# Substitutions in a nanobody against archaeal Pcc1

The starting design is a 112-residue nanobody (VHH), modelled against a strand and a helix of the archaeal transcription factor Pcc1.

Target sequence: MHKAEFVLEFETEKEAKIIFNSLYPEIKHRIPKTMVETKLSKSKIFLTICANTTSSLRAACNSYLRWIKTAVDVKDKISK

Starting nanobody: EVQLVESGGGLVQAGGSLRLSCVASGISISNAILAWYRQPPGNERDWVATIFRRTTGYADSVKGRFTVSRDNAKNTLYLQMNSLEPEDTATYYCWDLLREIWGQGTLVTVSS

This is the structural model for those sequences.
Amino acid sequence: MHKAEFVLEFETEKEAKIIFNSLYPEIKHRIPKTMVETKLSKSKIFLTICANTTSSLRAACNSYLRWIKTAVDVKDKISK
Amino acid sequence: EVQLVESGGGLVQAGGSLRLSCVASGISISNAILAWYRQPPGNERDWVATIFRRTTGYADSVKGRFTVSRDNAKNTLYLQMNSLEPEDTATYYCWDLLREIWGQGTLVTVSS
Repeated sequence: MHKAEFVLEFETEKEAKIIFNSLYPEIKHRIPKTMVETKLSKSKIFLTICANTTSSLRAACNSYLRWIKTAVDVKDKISK
Repeated sequence: EVQLVESGGGLVQAGGSLRLSCVASGISISNAILAWYRQPPGNERDWVATIFRRTTGYADSVKGRFTVSRDNAKNTLYLQMNSLEPEDTATYYCWDLLREIWGQGTLVTVSS
């Protein structure tokens, strides 16, 4: 079992909540060979990803990171 | 053209510390998803750490001992490695996730 732990920090609790709400549905029904836990606390999101192989862990991490960047970029354009 | 160049590798005794650098050119690292990977002798490249803006992530094996950071003014990614163990011996690479570009690597050897 291989584990990755991420801490996402935001300037405000409002920003963190916006990103968390957009991320949570993707986590709930996505990658079947992984286990993902997430928690929102104030202006931080904690994301833990577990997989049986390093390649599966890498693929899952990269997928969620691409998604997070997209969400952040969209939020930044709207908030201009 | 985008390039990533690692430096800072070397020989260090167990329990010691080392800081790796990865200088980027052709891109700004401030909004890039950058990672450190390592390849132990005779093994696959394993993920070590990732940074994207204020997001950091670590493999369980290095959490608490390694810190990823960046200096946007120098367009440089860093990996601070503390409490080094012989198992940390590997060639360390920096990597840009979206562009799928690797650096050339820098060798770290941890002796007991």

Numbering is sequential along each chain and follows no antibody scheme. The binder's CDR2 pairs with the target strand, backbone to backbone, from target Lys3 to Glu9. Binder Ile33, Phe52 and Leu97 cover the helix around target Leu65 and Lys69, while binder Arg53 forms a salt bridge with target Asp76. All structures and effects on binding described here are computed, not measured.

Each trial alters the parent, meaning the best nanobody so far, and is compared with it.

## Ile33 to Leu

Changing Ile33 to Leu in CDR1 is predicted to be harmful. Isoleucine rests against target Leu65 and Lys69, whereas the variant cannot be placed reliably. The two residues are isomers, so the position of the branch probably matters.

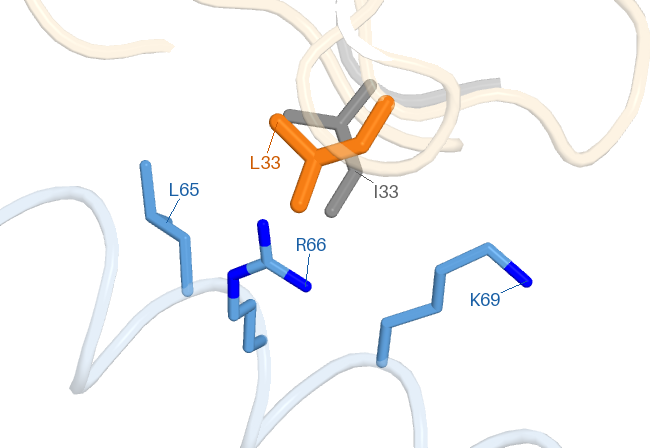
Ile33 to Leu beside target Leu65, Arg66 and Lys69, with the old side chain gray, the new one orange and target residues blue. Each close-up shows one of several predicted models, with close polar atoms joined by dashes; the discussion ignores those that don't recur across predictions.

## Leu98 to Gln

In CDR3, Leu98 to Gln is predicted to be harmless. Leucine touches target Arg66 and Lys69, and glutamine keeps only Lys69, suggesting that the other contact is dispensable. With nothing gained, the parent stays.

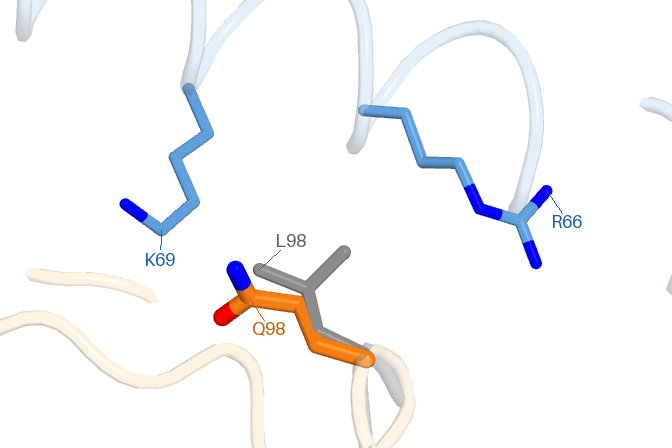
Leu98 to Gln near target Arg66 and Lys69.

## Arg54 to Lys

Predicted affinity is about the same with Arg54 to Lys in CDR2. Both residues lie against target Glu9 and hydrogen-bond to its backbone. Lysine adds a salt bridge to target Glu11 without evident benefit, and arginine is kept.

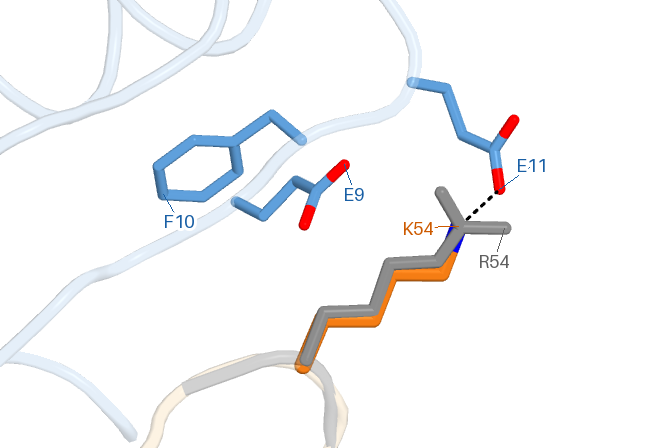
Arg54 to Lys beside target Glu9, Phe10 and Glu11.

## Ile33 to Thr

Ile33 to Thr is predicted to weaken binding greatly. Isoleucine's fit against target Leu65 and Lys69 gives way to an uncertain binding mode. Threonine branches at the same carbon, but its hydroxyl probably suits this nonpolar contact poorly.

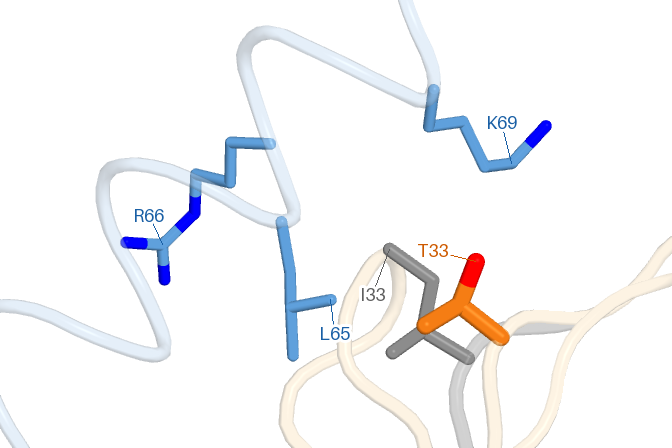
Ile33 to Thr near target Leu65, Arg66 and Lys69.

## Tyr58 to Asn and Leu97 to Met

Together, Tyr58 to Asn in CDR2 and Leu97 to Met in CDR3 underperform in silico. Position 58 keeps its backbone hydrogen bond to target Glu5, and position 97 still meets target Asn62, Leu65 and Arg66. Binder Thr50 loses contact with target Leu65, but neither substitution can be singled out as the cause.

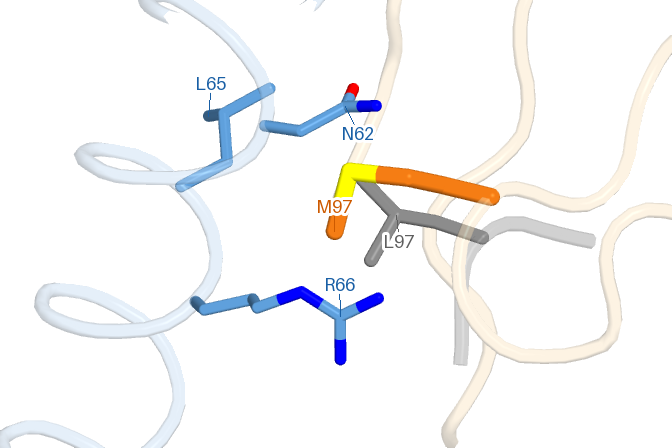
Leu97 to Met with target Asn62, Leu65 and Arg66.

## Ala59 to Trp

Ala59 to Trp in CDR2 is predicted to strengthen binding greatly and is carried forward. Alanine only grazes target Lys3, while tryptophan brushes target His2, Lys3 and Leu57. The larger ring may cover more surface, though such light contacts do not explain the size of the gain.

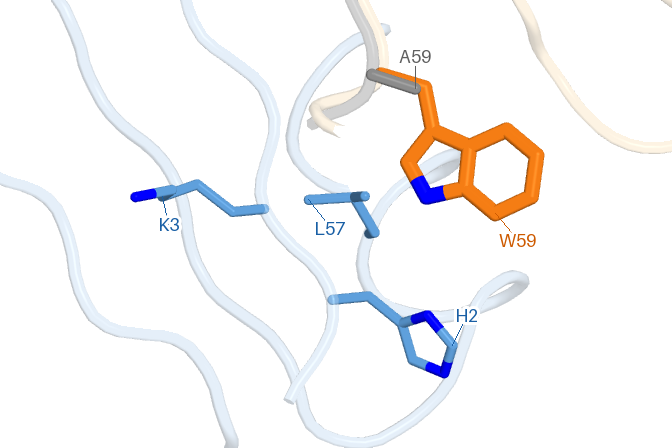
Ala59 to Trp near target His2, Lys3 and Leu57.

## Arg54 to Ala

With Arg54 to Ala, predicted affinity is lower. The backbone hydrogen bond and close contact with target Glu9 both survive. Since lysine is tolerated here, a long, positive side chain probably suits this acidic stretch of the target.

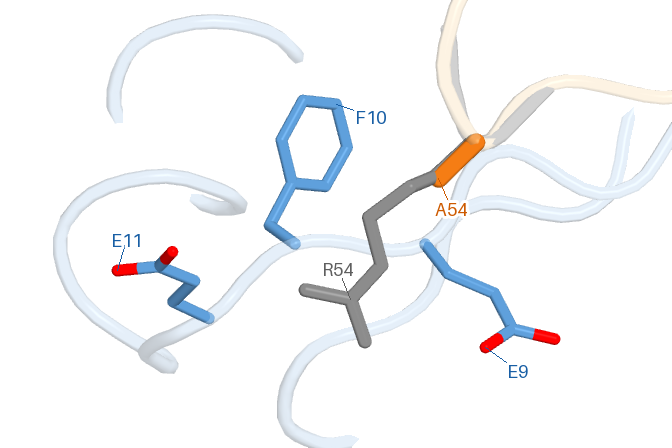
Arg54 to Ala beside target Glu9, Phe10 and Glu11.

## Thr55 to Ile

Thr55 to Ile in CDR2 outperforms the parent in silico and joins Trp59 in the new parent. Both side chains sit against target Leu8. Exchanging a hydroxyl for hydrocarbon plausibly gives that leucine a better hydrophobic partner.

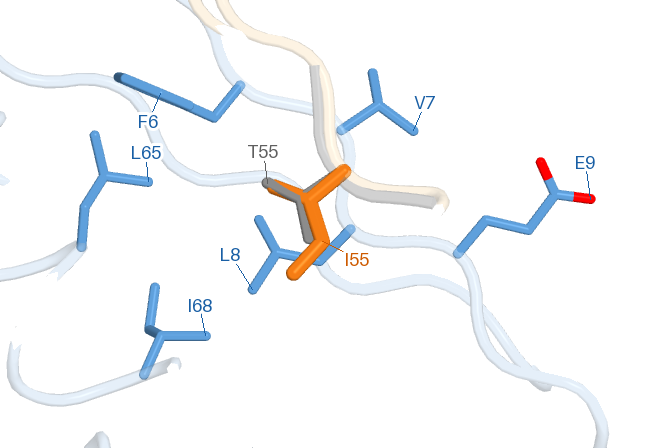
Thr55 to Ile among target residues including Phe6, Leu8 and Ile68.

## Gly57 to Tyr

Gly57 to Tyr in CDR2 is predicted to be very harmful. Glycine makes only glancing contact with target Glu5 and Phe6, and the variant has no dependable placement. There may be no room for a ring beside the paired strands.

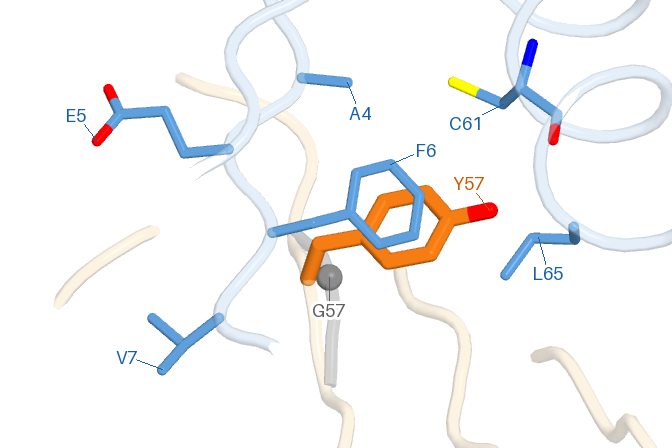
Gly57 to Tyr, laid onto the parent's pose, near target Glu5, Phe6, Cys61 and Leu65.

## Arg53 to Phe

Predicted affinity is far lower after changing Arg53 to Phe in CDR2. In the parent, arginine lies against target Val72 and forms salt bridges with Asp73 and Asp76. The variant's position is uncertain, plausibly because an uncharged ring cannot pair with those acids.

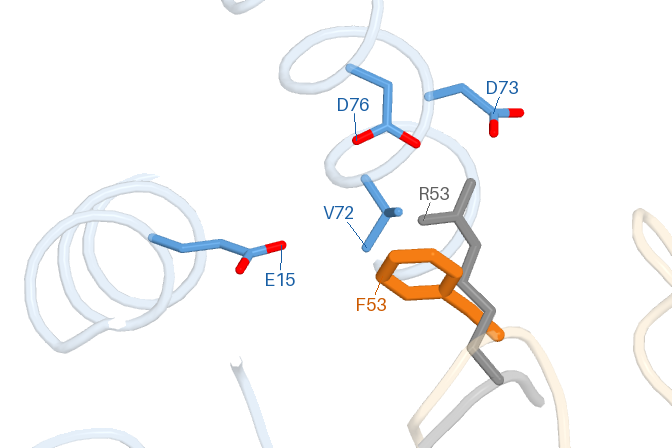
Arg53 to Phe near target Val72, Asp73 and Asp76.

## Ile33 to Tyr

Ile33 to Tyr underperforms by a wide margin in silico. Tyrosine retains the contact with target Leu65 but loses Lys69. Elsewhere, binder Arg54 loses a salt bridge to target Glu9, and binder Asp60 approaches the like-charged target Glu5, suggesting that the bulky ring shifts the interface.

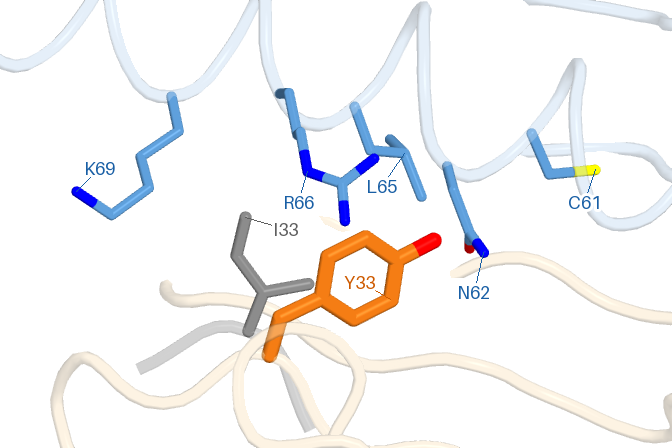
Ile33 to Tyr beside target Asn62, Leu65 and Lys69.

## Arg53 to Asp

Arg53 to Asp is predicted to weaken binding sharply. Arginine's contacts with target Val72, Asp73 and Asp76 vanish, and the two acids probably repel the new aspartate. Binder Arg54 also switches its salt bridge from target Glu9 to Glu15, and binder Leu98 loses target Arg66.

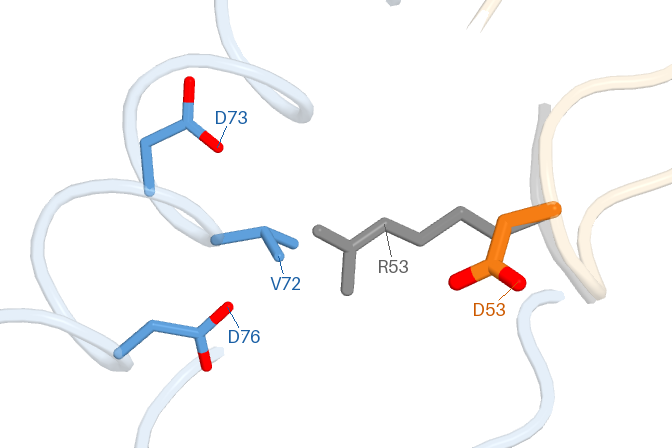
Arg53 to Asp with target Val72, Asp73 and Asp76.

## Phe52 to Glu

In CDR2, Phe52 to Glu is predicted to be harmful. The ring's contact with target Lys69 becomes a salt bridge. Binder Arg53 loses target Val72 and Asp73, while binder Arg54 stops resting on target Glu9 and reaches Phe10, Val72 and Asp76. The new charge pairs apparently cannot make up for the missing ring and rearranged loop.

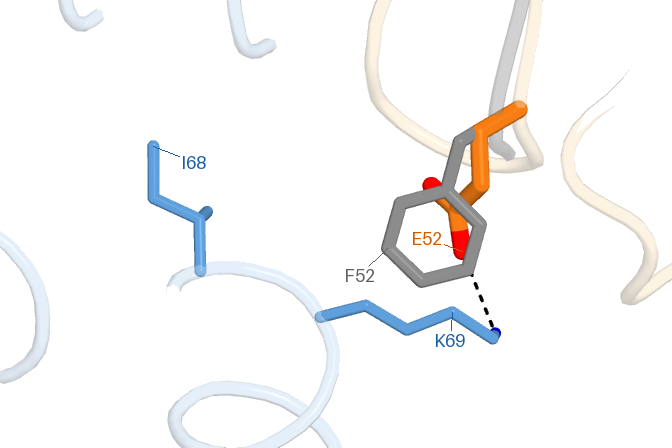
Phe52 to Glu beside target Ile68 and Lys69.

## Phe52 to Leu and Arg53 to Ser

Combining Phe52 to Leu with Arg53 to Ser gives much lower predicted affinity. The original pair engages target Lys69, Val72, Asp73 and Asp76, whereas the variant cannot be positioned with confidence. Losing arginine could be enough, judging by earlier trials, but leucine's own effect is unknown.

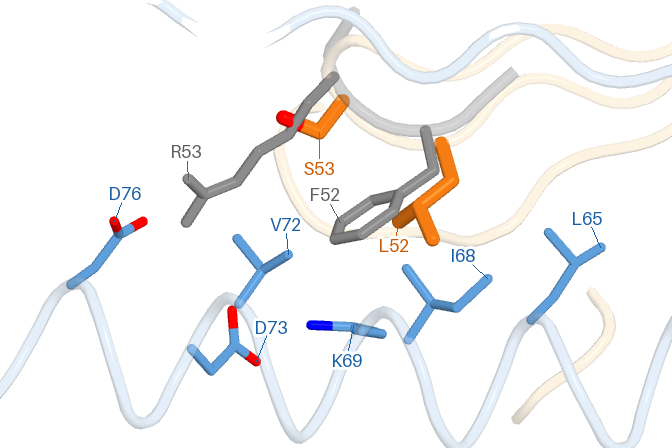
Phe52 to Leu and Arg53 to Ser near target Lys69, Val72, Asp73 and Asp76.

## Ile33 to Val and Leu98 to Met

Ile33 to Val with Leu98 to Met is predicted to be helpful, and both enter the parent. Valine, nonpolar and beta-branched like isoleucine, keeps target Leu65 and Lys69. Methionine keeps target Lys69 but gives up Arg66.

Binder framework residues Tyr37 and Arg45 gain hydrogen bonds to target Asn62 and Arg58, respectively, while binder Arg53 loses its bridge to target Asp73. The nanobody may settle a little differently, though neither substitution can take the credit alone.

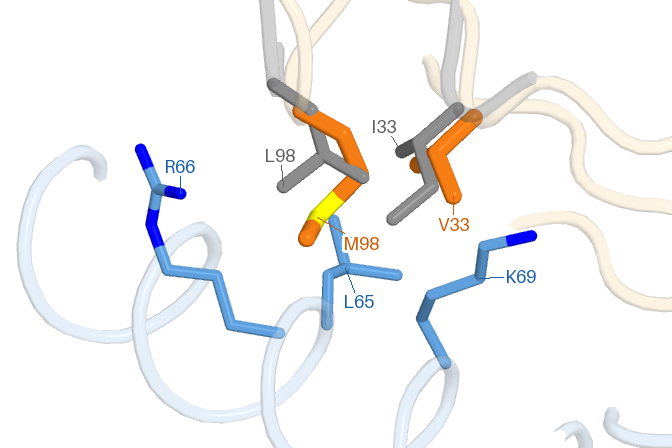
Ile33 to Val and Leu98 to Met with target Leu65, Arg66 and Lys69.

## Thr50 to Leu

Thr50 to Leu in CDR2 underperforms in silico. Leucine adds target Phe6 to the existing Leu65 contact, and binder Leu97 gains a backbone hydrogen bond to target Arg66. However, binder Val33 and Asp46 no longer rest against target Leu65 and Thr54, respectively, and binder Trp59 loses a hydrogen bond to target His2. The added bulk may push these partners apart.

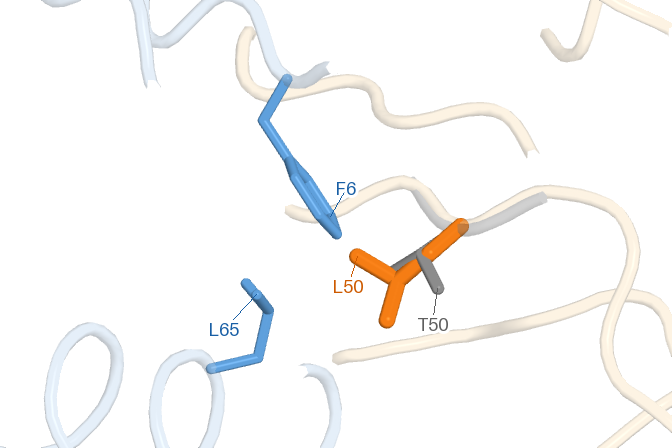
Thr50 to Leu beside target Phe6 and Leu65.

## Gly57 to Leu

Gly57 to Leu is predicted to weaken binding severely. Where glycine skims target Glu5 and Phe6, leucine presses against Phe6. Binder Asp46 loses target Thr54, and binder Trp47 trades target Ala4 for Arg58. As with tyrosine, crowding is the likely cause.

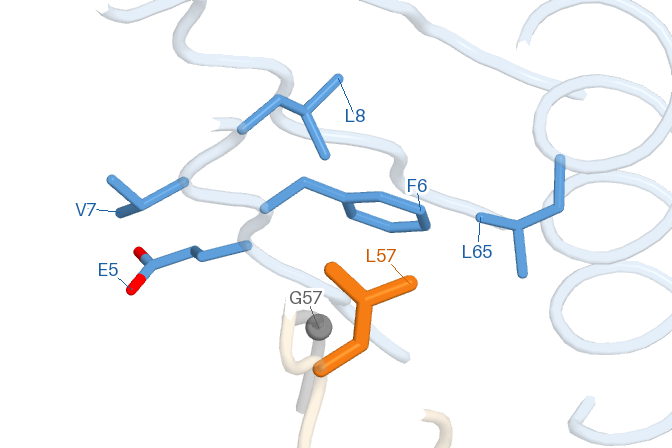
Gly57 to Leu near target Glu5, Phe6 and Leu65.

## Glu100 to Ser

Glu100 to Ser in CDR3 leaves predicted affinity essentially unchanged, and the parent is retained. The salt bridge to target Arg66 disappears with no lasting contact in its place, so it seems to contribute little.

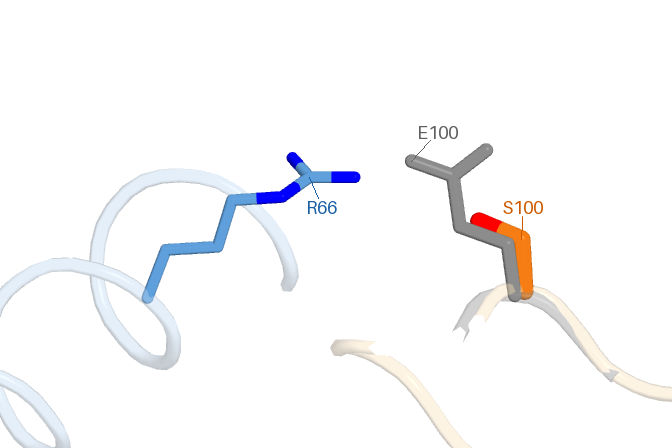
Glu100 to Ser beside target Arg66.

## Arg53 to Thr

Arg53 to Thr is predicted to be very harmful. Threonine holds neither target Val72 nor Asp76, presumably lacking the reach and charge. Binder Val33 and Trp95 also lose target Leu65 and Asn62, respectively, and binder Arg54 loses its salt bridge to target Glu9.

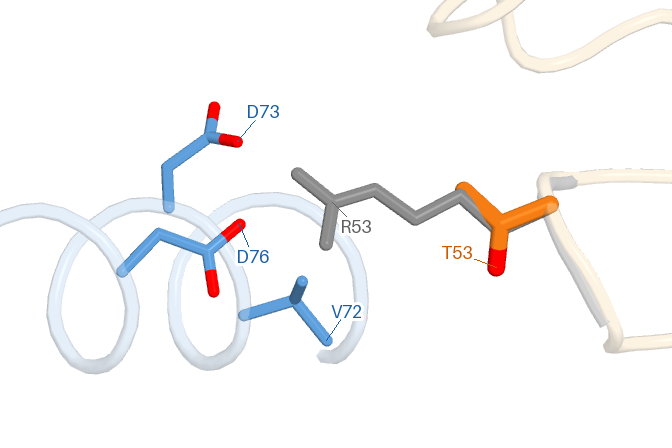
Arg53 to Thr near target Val72, Asp73 and Asp76.

## The final design

The best design carries Ile33 to Val, Thr55 to Ile, Ala59 to Trp and Leu98 to Met. It far outperforms the starting design in silico, and its interface is predicted with confidence.

Final nanobody: EVQLVESGGGLVQAGGSLRLSCVASGISISNAVLAWYRQPPGNERDWVATIFRRITGYWDSVKGRFTVSRDNAKNTLYLQMNSLEPEDTATYYCWDLMREIWGQGTLVTVSS

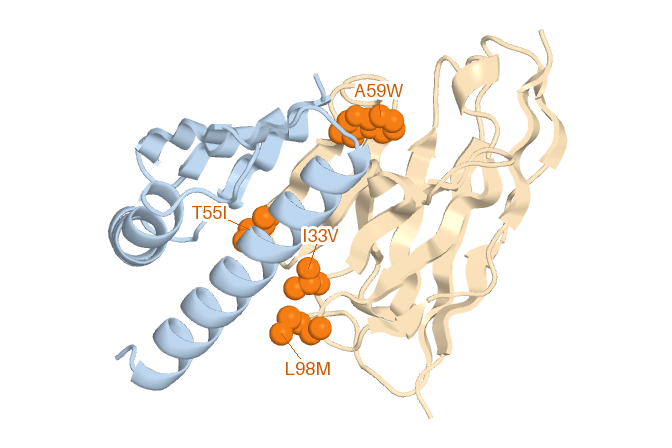
The final complex, with Pcc1 pale blue, the nanobody pale orange and side chains that differ from the start as orange spheres.

## What Pcc1 wants from a binder

The predictions favor a binder that pairs with the target strand through the backbone of binder positions 54, 56, 58 and 60. Along this stretch they prefer arginine or lysine at 54, isoleucine at 55 against target Leu8, glycine at 57 and tryptophan at 59 near target His2.

Facing the helix, they favor a nonpolar, beta-branched residue at binder position 33, phenylalanine at 52, and arginine at 53 to reach target Val72 and Asp76. Binder positions 98 and 100 are more forgiving.

The predictions argue against replacing binder Arg53, adding bulk at 50 or 57, placing an acid at 52, or using leucine, threonine or tyrosine at 33. An added contact or salt bridge is worth judging alongside whatever it displaces elsewhere.